User: The target is a bacterial metal-sensitive transcriptional repressor.

Target sequence: MKHKPKHKLISDPKESKNLILRLKKIEGQIRGIQGMIENEKYCDDVLNQISSVKSALDGVSRGLLKSHIRTCVTERIRGNDSKILEEFMTTVGYILR

Starting minibinder: GEPEIFAAYDSLLRDGRRRLREAQRRKREGASPDETAAARRALQRRLIREYGAILRRERRFEAAGGDVRVFKDKALAFTALFVRVLDLQ

Co-folded model of the target and the binder:
């Protein structure tokens, strides 16, 4: 599925910056997991940290989807863009697996 | 036709709102974060499946000459409900 350049996922710079900061935090968590493996930490501890990263990514995905709904999807529905609903369903399929 | 599509929207919204309230109540009564996330994901999947079925009925209505713009407010109500479900944690 290819992106449509004119339908920005996030138009609010504050929301974009917040999501990027959350992703930076997750990046640090992943580096921590790398270090745990290098230092031969217990498997359960590593798996717990992996689970935490998965949960954090799910939160980012939900934040992105909420932003997309509030801006692009809502505006196009009000503008009678009949294709936006199918596009929304496709996007949700990617994010909410 | 049109009345049946409106009824499908109303059923989806009514059922979805009820299920969201139940999940919120269980969270207040002590459901774990994992239990709450599972309920959220199940409701997300249910809403998407049911909304997809409505959209397919709208496509057939439109192909038969119907004006799908009449469902605009129902579509907006669905997106508002879906955002509330995404906030369930």
């Amino acid at each position: 599925m290819k992106h449509k350049p004119k339908h920005k996922l996030i138009s609010d710079p504050k929301e974009s910056k917040n999501l990027i900061l959350r992703l930076k935090k997750i990046e640090g968590q992943i580096r921590g997991i790398q270090g745990m493996i290098e230092n031969e930490k217990y498997c359960d501890d590593v798996l717990n940290q992996i689970s935490s990263v998965k949960s954090a990514l799910d939160g980012v995905s939900r934040g992105l989807l909420k932003s997309h709904i509030r801006t692009c999807v809502t505006e196009r529905i009000r503008g009678n863009d009949s294709k936006i609903l199918e596009e929304f369903m496709t996007t949700v399929g990617y994010i909410l697996r | 036709g049109e009345p049946e599509i409106f009824a499908a929207y109303d059923s989806l919204l009514r059922d979805g709102r009820r299920r969201l309230r139940e999940a919120q109540r269980r969270k207040r009564e002590g459901a774990s974060p994992d239990e709450t996330a599972a309920a959220r994901r199940a409701l997300q999947r249910r809403l998407i499946r049911e909304y997809g079925a409505i959209l397919r009925r709208e496509r057939r209505f439109e192909a038969a000459g119907g004006d799908v713009r009449v469902f605009k407010d129902k579509a907006l109500a669905f997106t508002a409900l879906f955002v509330r479900v995404l906030d369930l944690q």

Reply: All structures and binding outcomes here are computed predictions, not measurements.

User: What happens with A75E, F82P and Q89M in the binder?

Reply: This design is strongly disfavored by the calculation, and no reliable bound structure emerges. In the starting design, our template, Ala75 touches the target's Ile77 and Leu85, while Phe82 lies against its Phe88, Val92 and Leu96. Gln89 hardly participates. Proline probably disrupts the binder's third helix, and glutamate puts a charge beside greasy side chains, but neither effect is isolated.

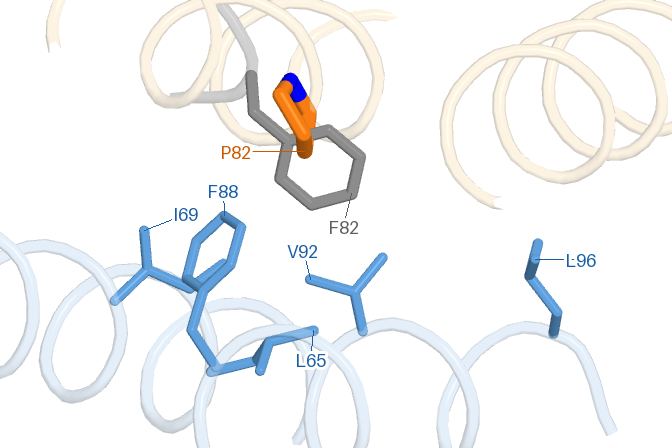
F82P near the target's Phe88, Val92 and Leu96, with the old side chain gray, the new one orange and target residues blue. Throughout, dashed lines are the polar contacts of just the one model drawn; the discussion ignores those that don't recur across predictions.

User: What about V83I alone?

Reply: The calculation disfavors it. Val83 touches the target's Ile69, and the longer isoleucine also reaches Lys66 and Arg70. Elsewhere, however, the binder loses its hydrogen bond to Asn80 and contacts with Leu85 and Phe88. In this template, the extra bulk may unsettle the rest of the helix.

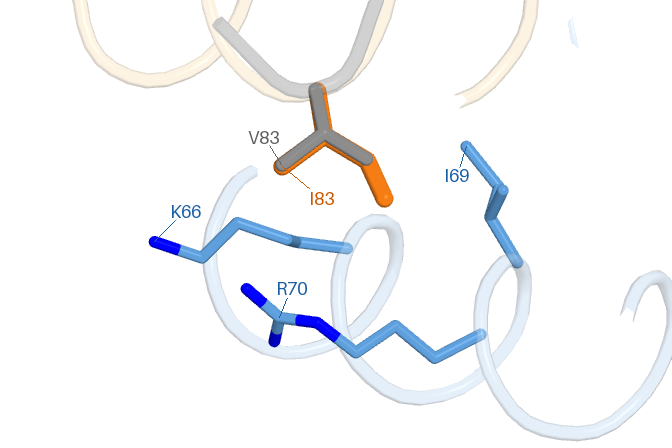
V83I beside the target's Lys66, Ile69 and Arg70.

User: And Q44Y with K72E?

Reply: The pair is disfavored, and the binder shifts on the target. Tyr44 meets the target's Leu96, just as glutamine does. Lys72 rests on the target's Ile77 and Arg78 and hydrogen-bonds to Asn80 and the Arg78 backbone, whereas glutamate keeps only the Ile77 contact. Reversing the charge is the likelier cause, since glutamate cannot donate those bonds.

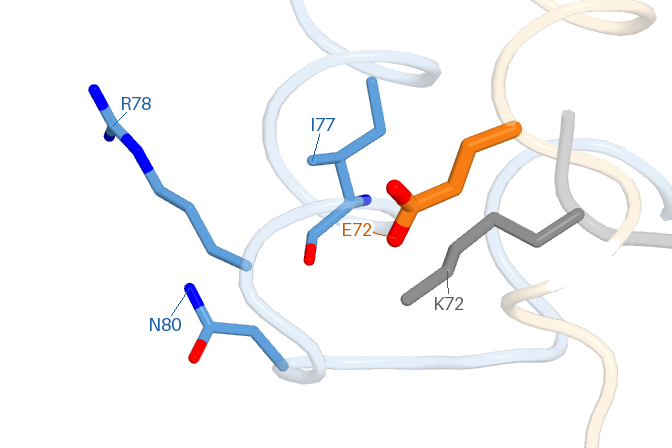
K72E with the target's Ile77, Arg78 and Asn80.

User: How do I48L, K72R and K74P fare?

Reply: They are heavily disfavored, leaving no dependable pose. The template's Ile48 sits against the target's Met89 and Val92, and Lys74 makes no lasting contact. Leucine and arginine are conservative replacements, so I suspect proline, which breaks backbone hydrogen bonding in a helix even where it doesn't touch the target.

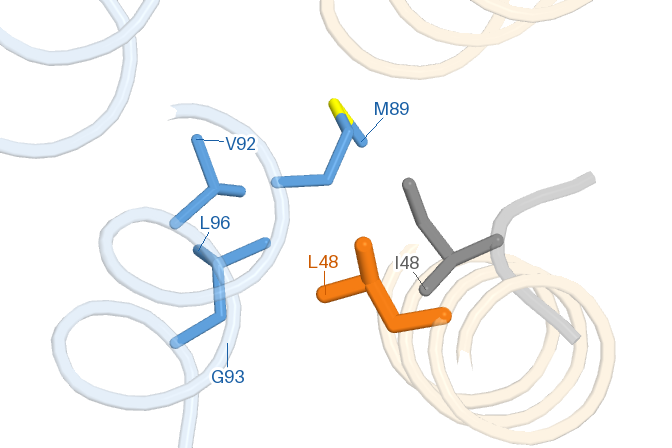
I48L near the target's Met89, Val92 and Leu96.

User: What do E62R and F78S do?

Reply: The calculation disfavors this design. Binder position 62 only grazes the target's Ser82 with either side chain, and serine gives up Phe78's faint contact with the target's Phe88. Other binder residues lose packing against Arg78, Asn80 and Leu85, though one gains Val73. The swapped residues' own contacts explain little here.

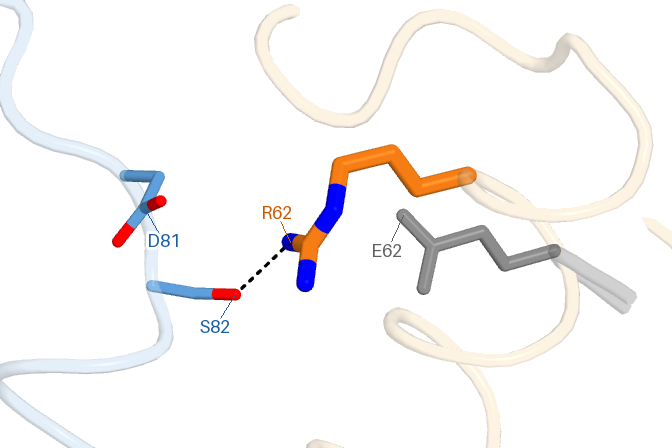
E62R beside the target's Asp81 and Ser82.

User: Suppose we combine I48E, K72W and D87Q.

Reply: That is strongly disfavored, with no trustworthy placement of the binder. Glutamate brings charge to the target's hydrophobic Met89 and Val92, tryptophan replaces the hydrogen-bonding Lys72 with a bulky ring, and glutamine cannot form Asp87's salt bridge to the target's Lys66. Any of these could contribute.

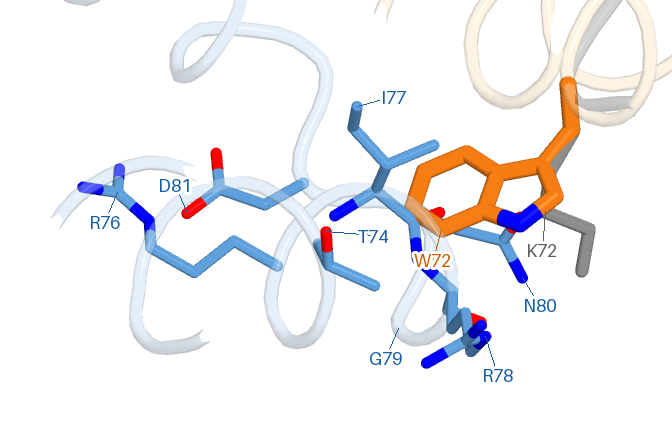
K72W, with the variant laid onto the template's pose, near the target's Ile77, Arg78 and Asn80.

User: What about R69Q and D87N?

Reply: These too are sharply disfavored, and the bound arrangement becomes uncertain. In the template, Arg69 leans on the target's Asn80 and Asp87 pairs with its Lys66. Both swaps remove a charge. Losing Asp87 is shared with the previous design, which suggests its salt bridge matters without proving it.

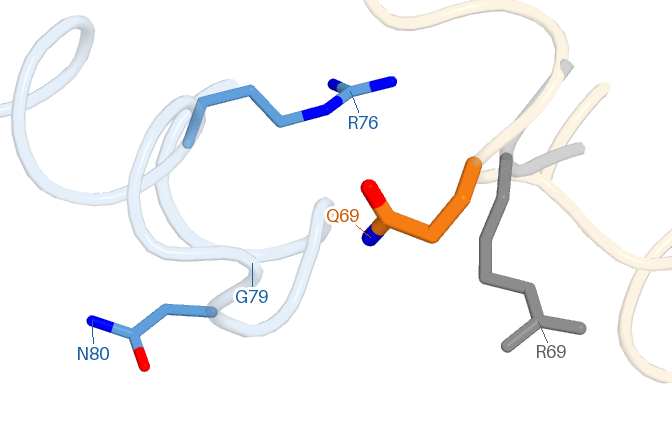
R69Q near the target's Arg76, Gly79 and Asn80.

User: How does the design with L55V, K72R and F78Y compare?

Reply: The calculation is essentially indifferent, so the template stays. Shortening Leu55 trades the target's Leu85 and Met89 for Glu86, while Tyr78 picks up those same two hydrophobic residues, perhaps compensating. Arg72 keeps lysine's packing and its bond to the target's Arg78 backbone, but not the bond to Asn80. Arginine therefore seems tolerated.

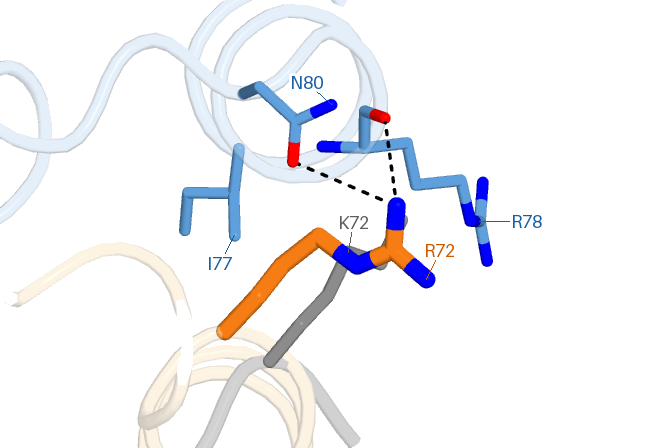
K72R with the target's Ile77, Arg78 and Asn80.

User: And K72R with T79F?

Reply: This pair is favored by the calculation and becomes the template. Thr79 only skims the target, whereas phenylalanine settles against its Ile69, Val73, Ile77, Leu85 and Phe88. Arg72 behaves as in the previous design, and Ala75 loses the target's Leu85. The gain probably comes from a large ring covering a hydrophobic patch that threonine leaves open, although T79F is not tested alone.

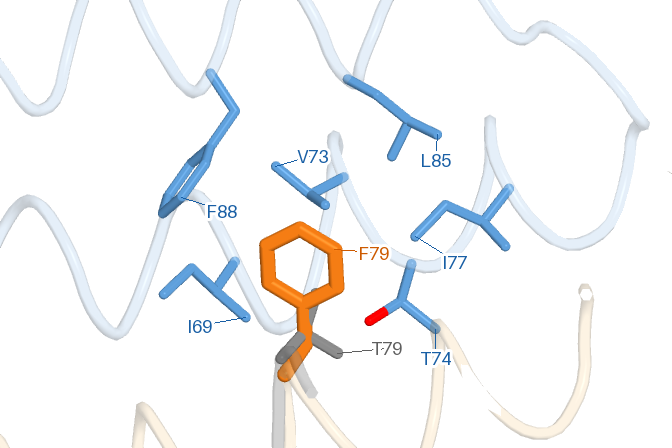
T79F among the target's Ile69, Val73, Ile77, Leu85 and Phe88.

User: What follows from Q44L, Y51F and F79G?

Reply: Together they are disfavored. Leu44 still touches the target's Leu96, and Phe51 keeps Met89 while adding Leu85. Gly79, however, barely reaches the patch the ring covers, and the binder's Arg72 loses its hold on the target's Arg78. Glycine is the probable culprit, since it removes packing and also favors helices poorly.

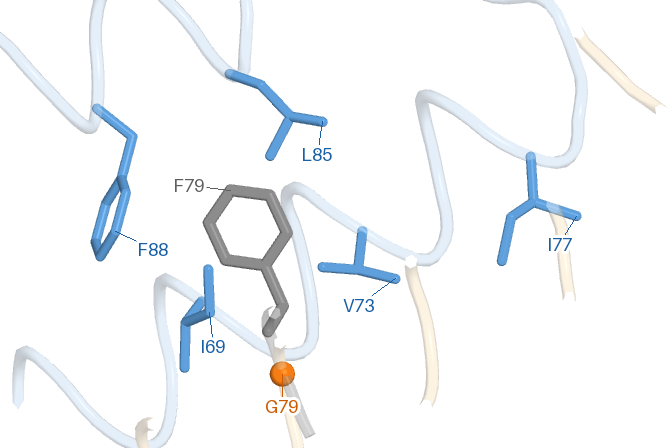
F79G with the target's Ile69, Val73, Ile77, Leu85 and Phe88.

User: What does A75N do by itself?

Reply: The calculation favors it, and Asn75 is carried forward. In the Phe79 template, Ala75 only brushes the target's Ile77, while asparagine rests against both Ile77 and Leu85. No new hydrogen bond appears, so the benefit seems to come from a modestly larger side chain fitting the gap.

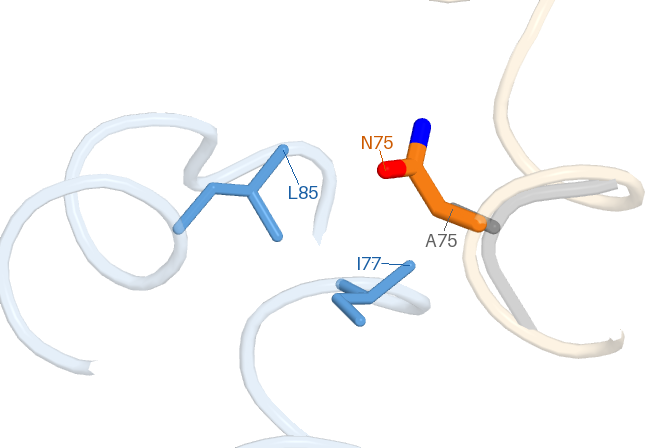
A75N beside the target's Ile77 and Leu85.

User: How about L76N with F79L?

Reply: That combination is disfavored. The binder's Leu76 lies across the target's Thr74, Ile77 and Arg78, and asparagine exchanges all that for a hydrogen bond to the target's Arg76. Leu79 retains only Ile69 and Phe88 from the ring's patch. The binder's Arg72 also ends up near the like-charged Arg76. The new polar bond apparently cannot repay the lost packing.

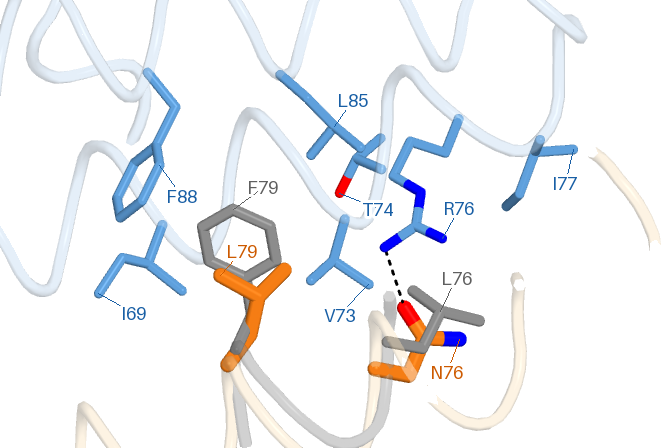
F79L and L76N with the target's Ile69, Thr74, Arg76, Ile77 and Phe88.

User: And the single swap R72D?

Reply: It is strongly disfavored by the calculation. Aspartate forms a salt bridge with the target's Arg76 but abandons arginine's packing on Ile77 and Arg78. The binder also loses the contacts of Asn75 with Ile77 and Phe82 with Val92, despite gains elsewhere. Taken with K72E, this suggests the position suits a long, positive side chain, even with target arginines nearby.

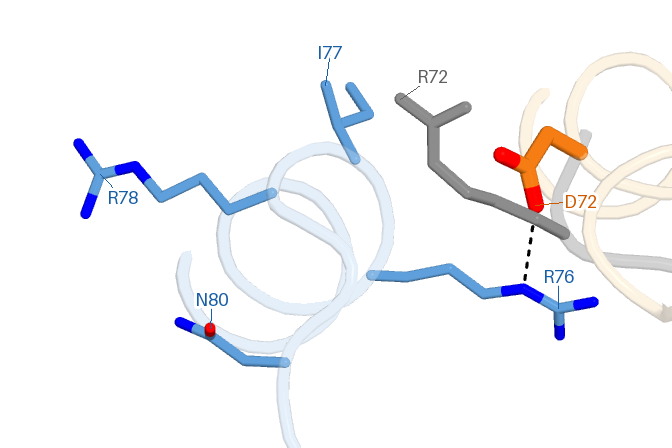
R72D near the target's Arg76, Ile77 and Arg78.

User: What happens with R59N and L86D?

Reply: The calculation heavily disfavors them and finds no convincing pose. The template's Arg59 forms a salt bridge with the target's Glu86, which neutral asparagine cannot do. Leu86 nestles against the target's Arg62, Leu65 and Lys66, with its backbone hydrogen-bonded to Arg62. Aspartate might seem suited to those positive neighbors, but leucine probably uses their greasy stems. Either swap could be responsible.

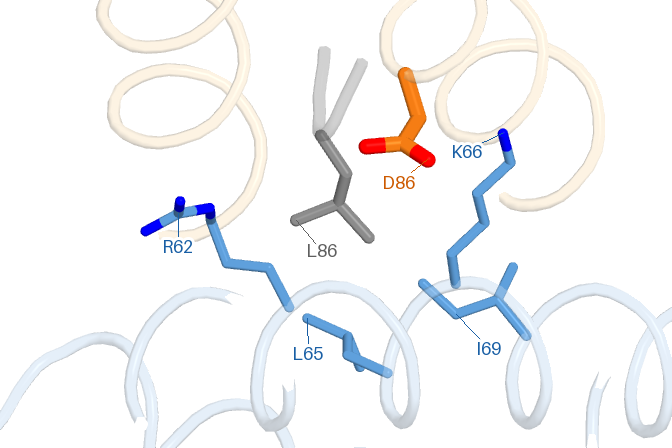
L86D among the target's Arg62, Leu65 and Lys66.

User: Where do N75Q, L76V and F79A land?

Reply: They are strongly disfavored. All three positions go from close packing to glancing contact, and the binder's hold on the target's Ile77 largely disappears. Valine and alanine are presumably too short to replace Leu76 and Phe79. Glutamine is longer than Asn75 yet touches less, though its neighbors' changes may account for that.

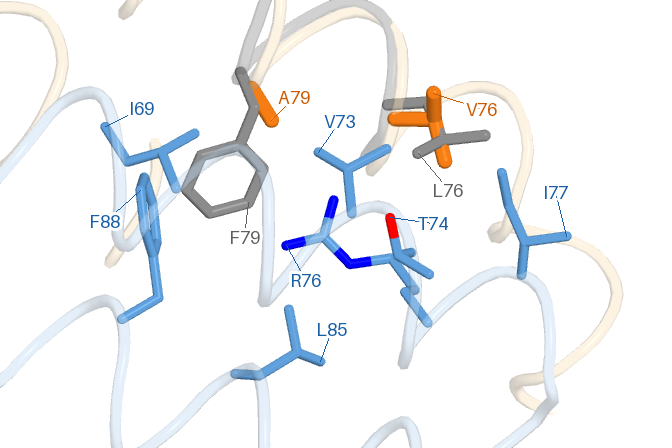
F79A and L76V with the target's Ile69, Val73, Thr74, Ile77 and Phe88.

User: What about F82W and L86F?

Reply: This design is also sharply disfavored, with no reliable complex predicted. The template's Phe82 fits against the target's Phe88 and Val92, and Leu86 against Arg62, Leu65 and Lys66. Both swaps stay hydrophobic but add bulk one helical turn apart, so crowding at one or both sites is plausible.

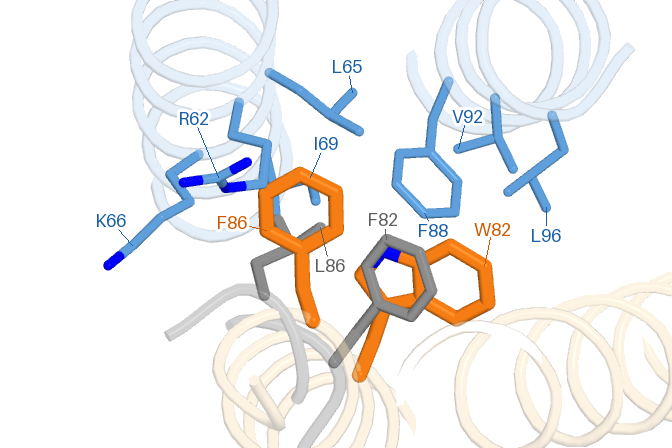
F82W and L86F near the target's Arg62, Leu65, Lys66, Phe88 and Val92.

User: And A39L, E58M and V83I?

Reply: The trio is favored by the calculation and becomes the template. Position 39 makes no steady target contact before or after, and Met58 newly grazes the target's Leu85. Ile83 keeps the target's Ile69 and trades Lys66 for Arg70. The binder's Arg59 gains hydrogen bonds to the target's Ser82 and its backbone, while Ile48 loses Phe88. Since V83I alone is disfavored in the starting design, either its effect depends on its surroundings or the other swaps outweigh it.

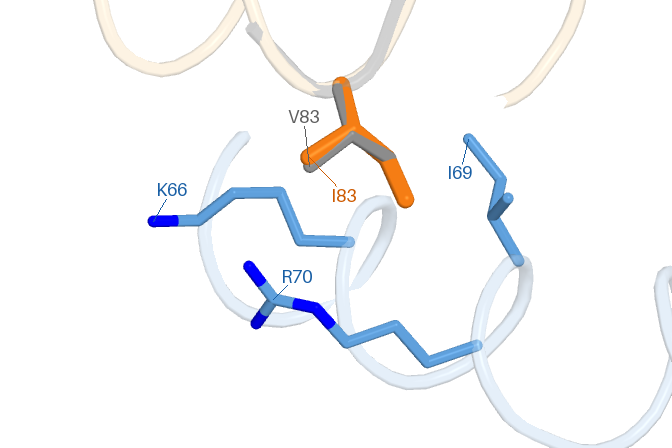
V83I with the target's Lys66, Ile69 and Arg70.

User: Which design comes out best overall?

Reply: That last one, which carries A39L, E58M, K72R, A75N, T79F and V83I. It is strongly favored over the start, and its interface is predicted with confidence.

Final sequence: GEPEIFAAYDSLLRDGRRRLREAQRRKREGASPDETAALRRALQRRLIREYGAILRRMRRFEAAGGDVRVFRDKNLAFFALFIRVLDLQ

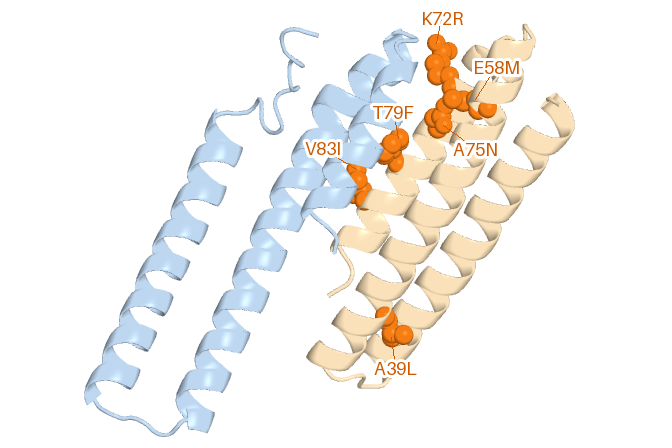
The whole final complex, with the target pale blue, the binder pale orange and side chains that differ from the start as orange spheres.

User: So what does this target want from a binder?

Reply: The predictions favor close hydrophobic packing from the binder's third helix. Phe79 covers the target's Ile69, Val73, Ile77, Leu85 and Phe88, and every design that shrinks this ring is disfavored, though always alongside other swaps. Around it, the calculation prefers leucine at 76 and 86, phenylalanine at 82 and a compact asparagine at 75, with valine or isoleucine at 83 depending on context. From the second helix, Ile48, Tyr51 and Leu55 cover the target's Leu85, Met89 and Val92.

At the edges, the predictions favor a long, positive side chain at binder position 72, lying along the target's Ile77 and Arg78. The best design also keeps salt bridges from its Arg40, Arg59 and Asp87 to the target's Asp58, Glu86 and Lys66, respectively.

The clearest thing to avoid is an acidic residue at 72. Combined swaps also argue against proline in the third helix, charges at hydrophobic contacts, neutralizing Asp87 and enlarging 82 and 86 together. In these predictions, a new salt bridge or hydrogen bond does not make up for losing the packing around the target's Ile77.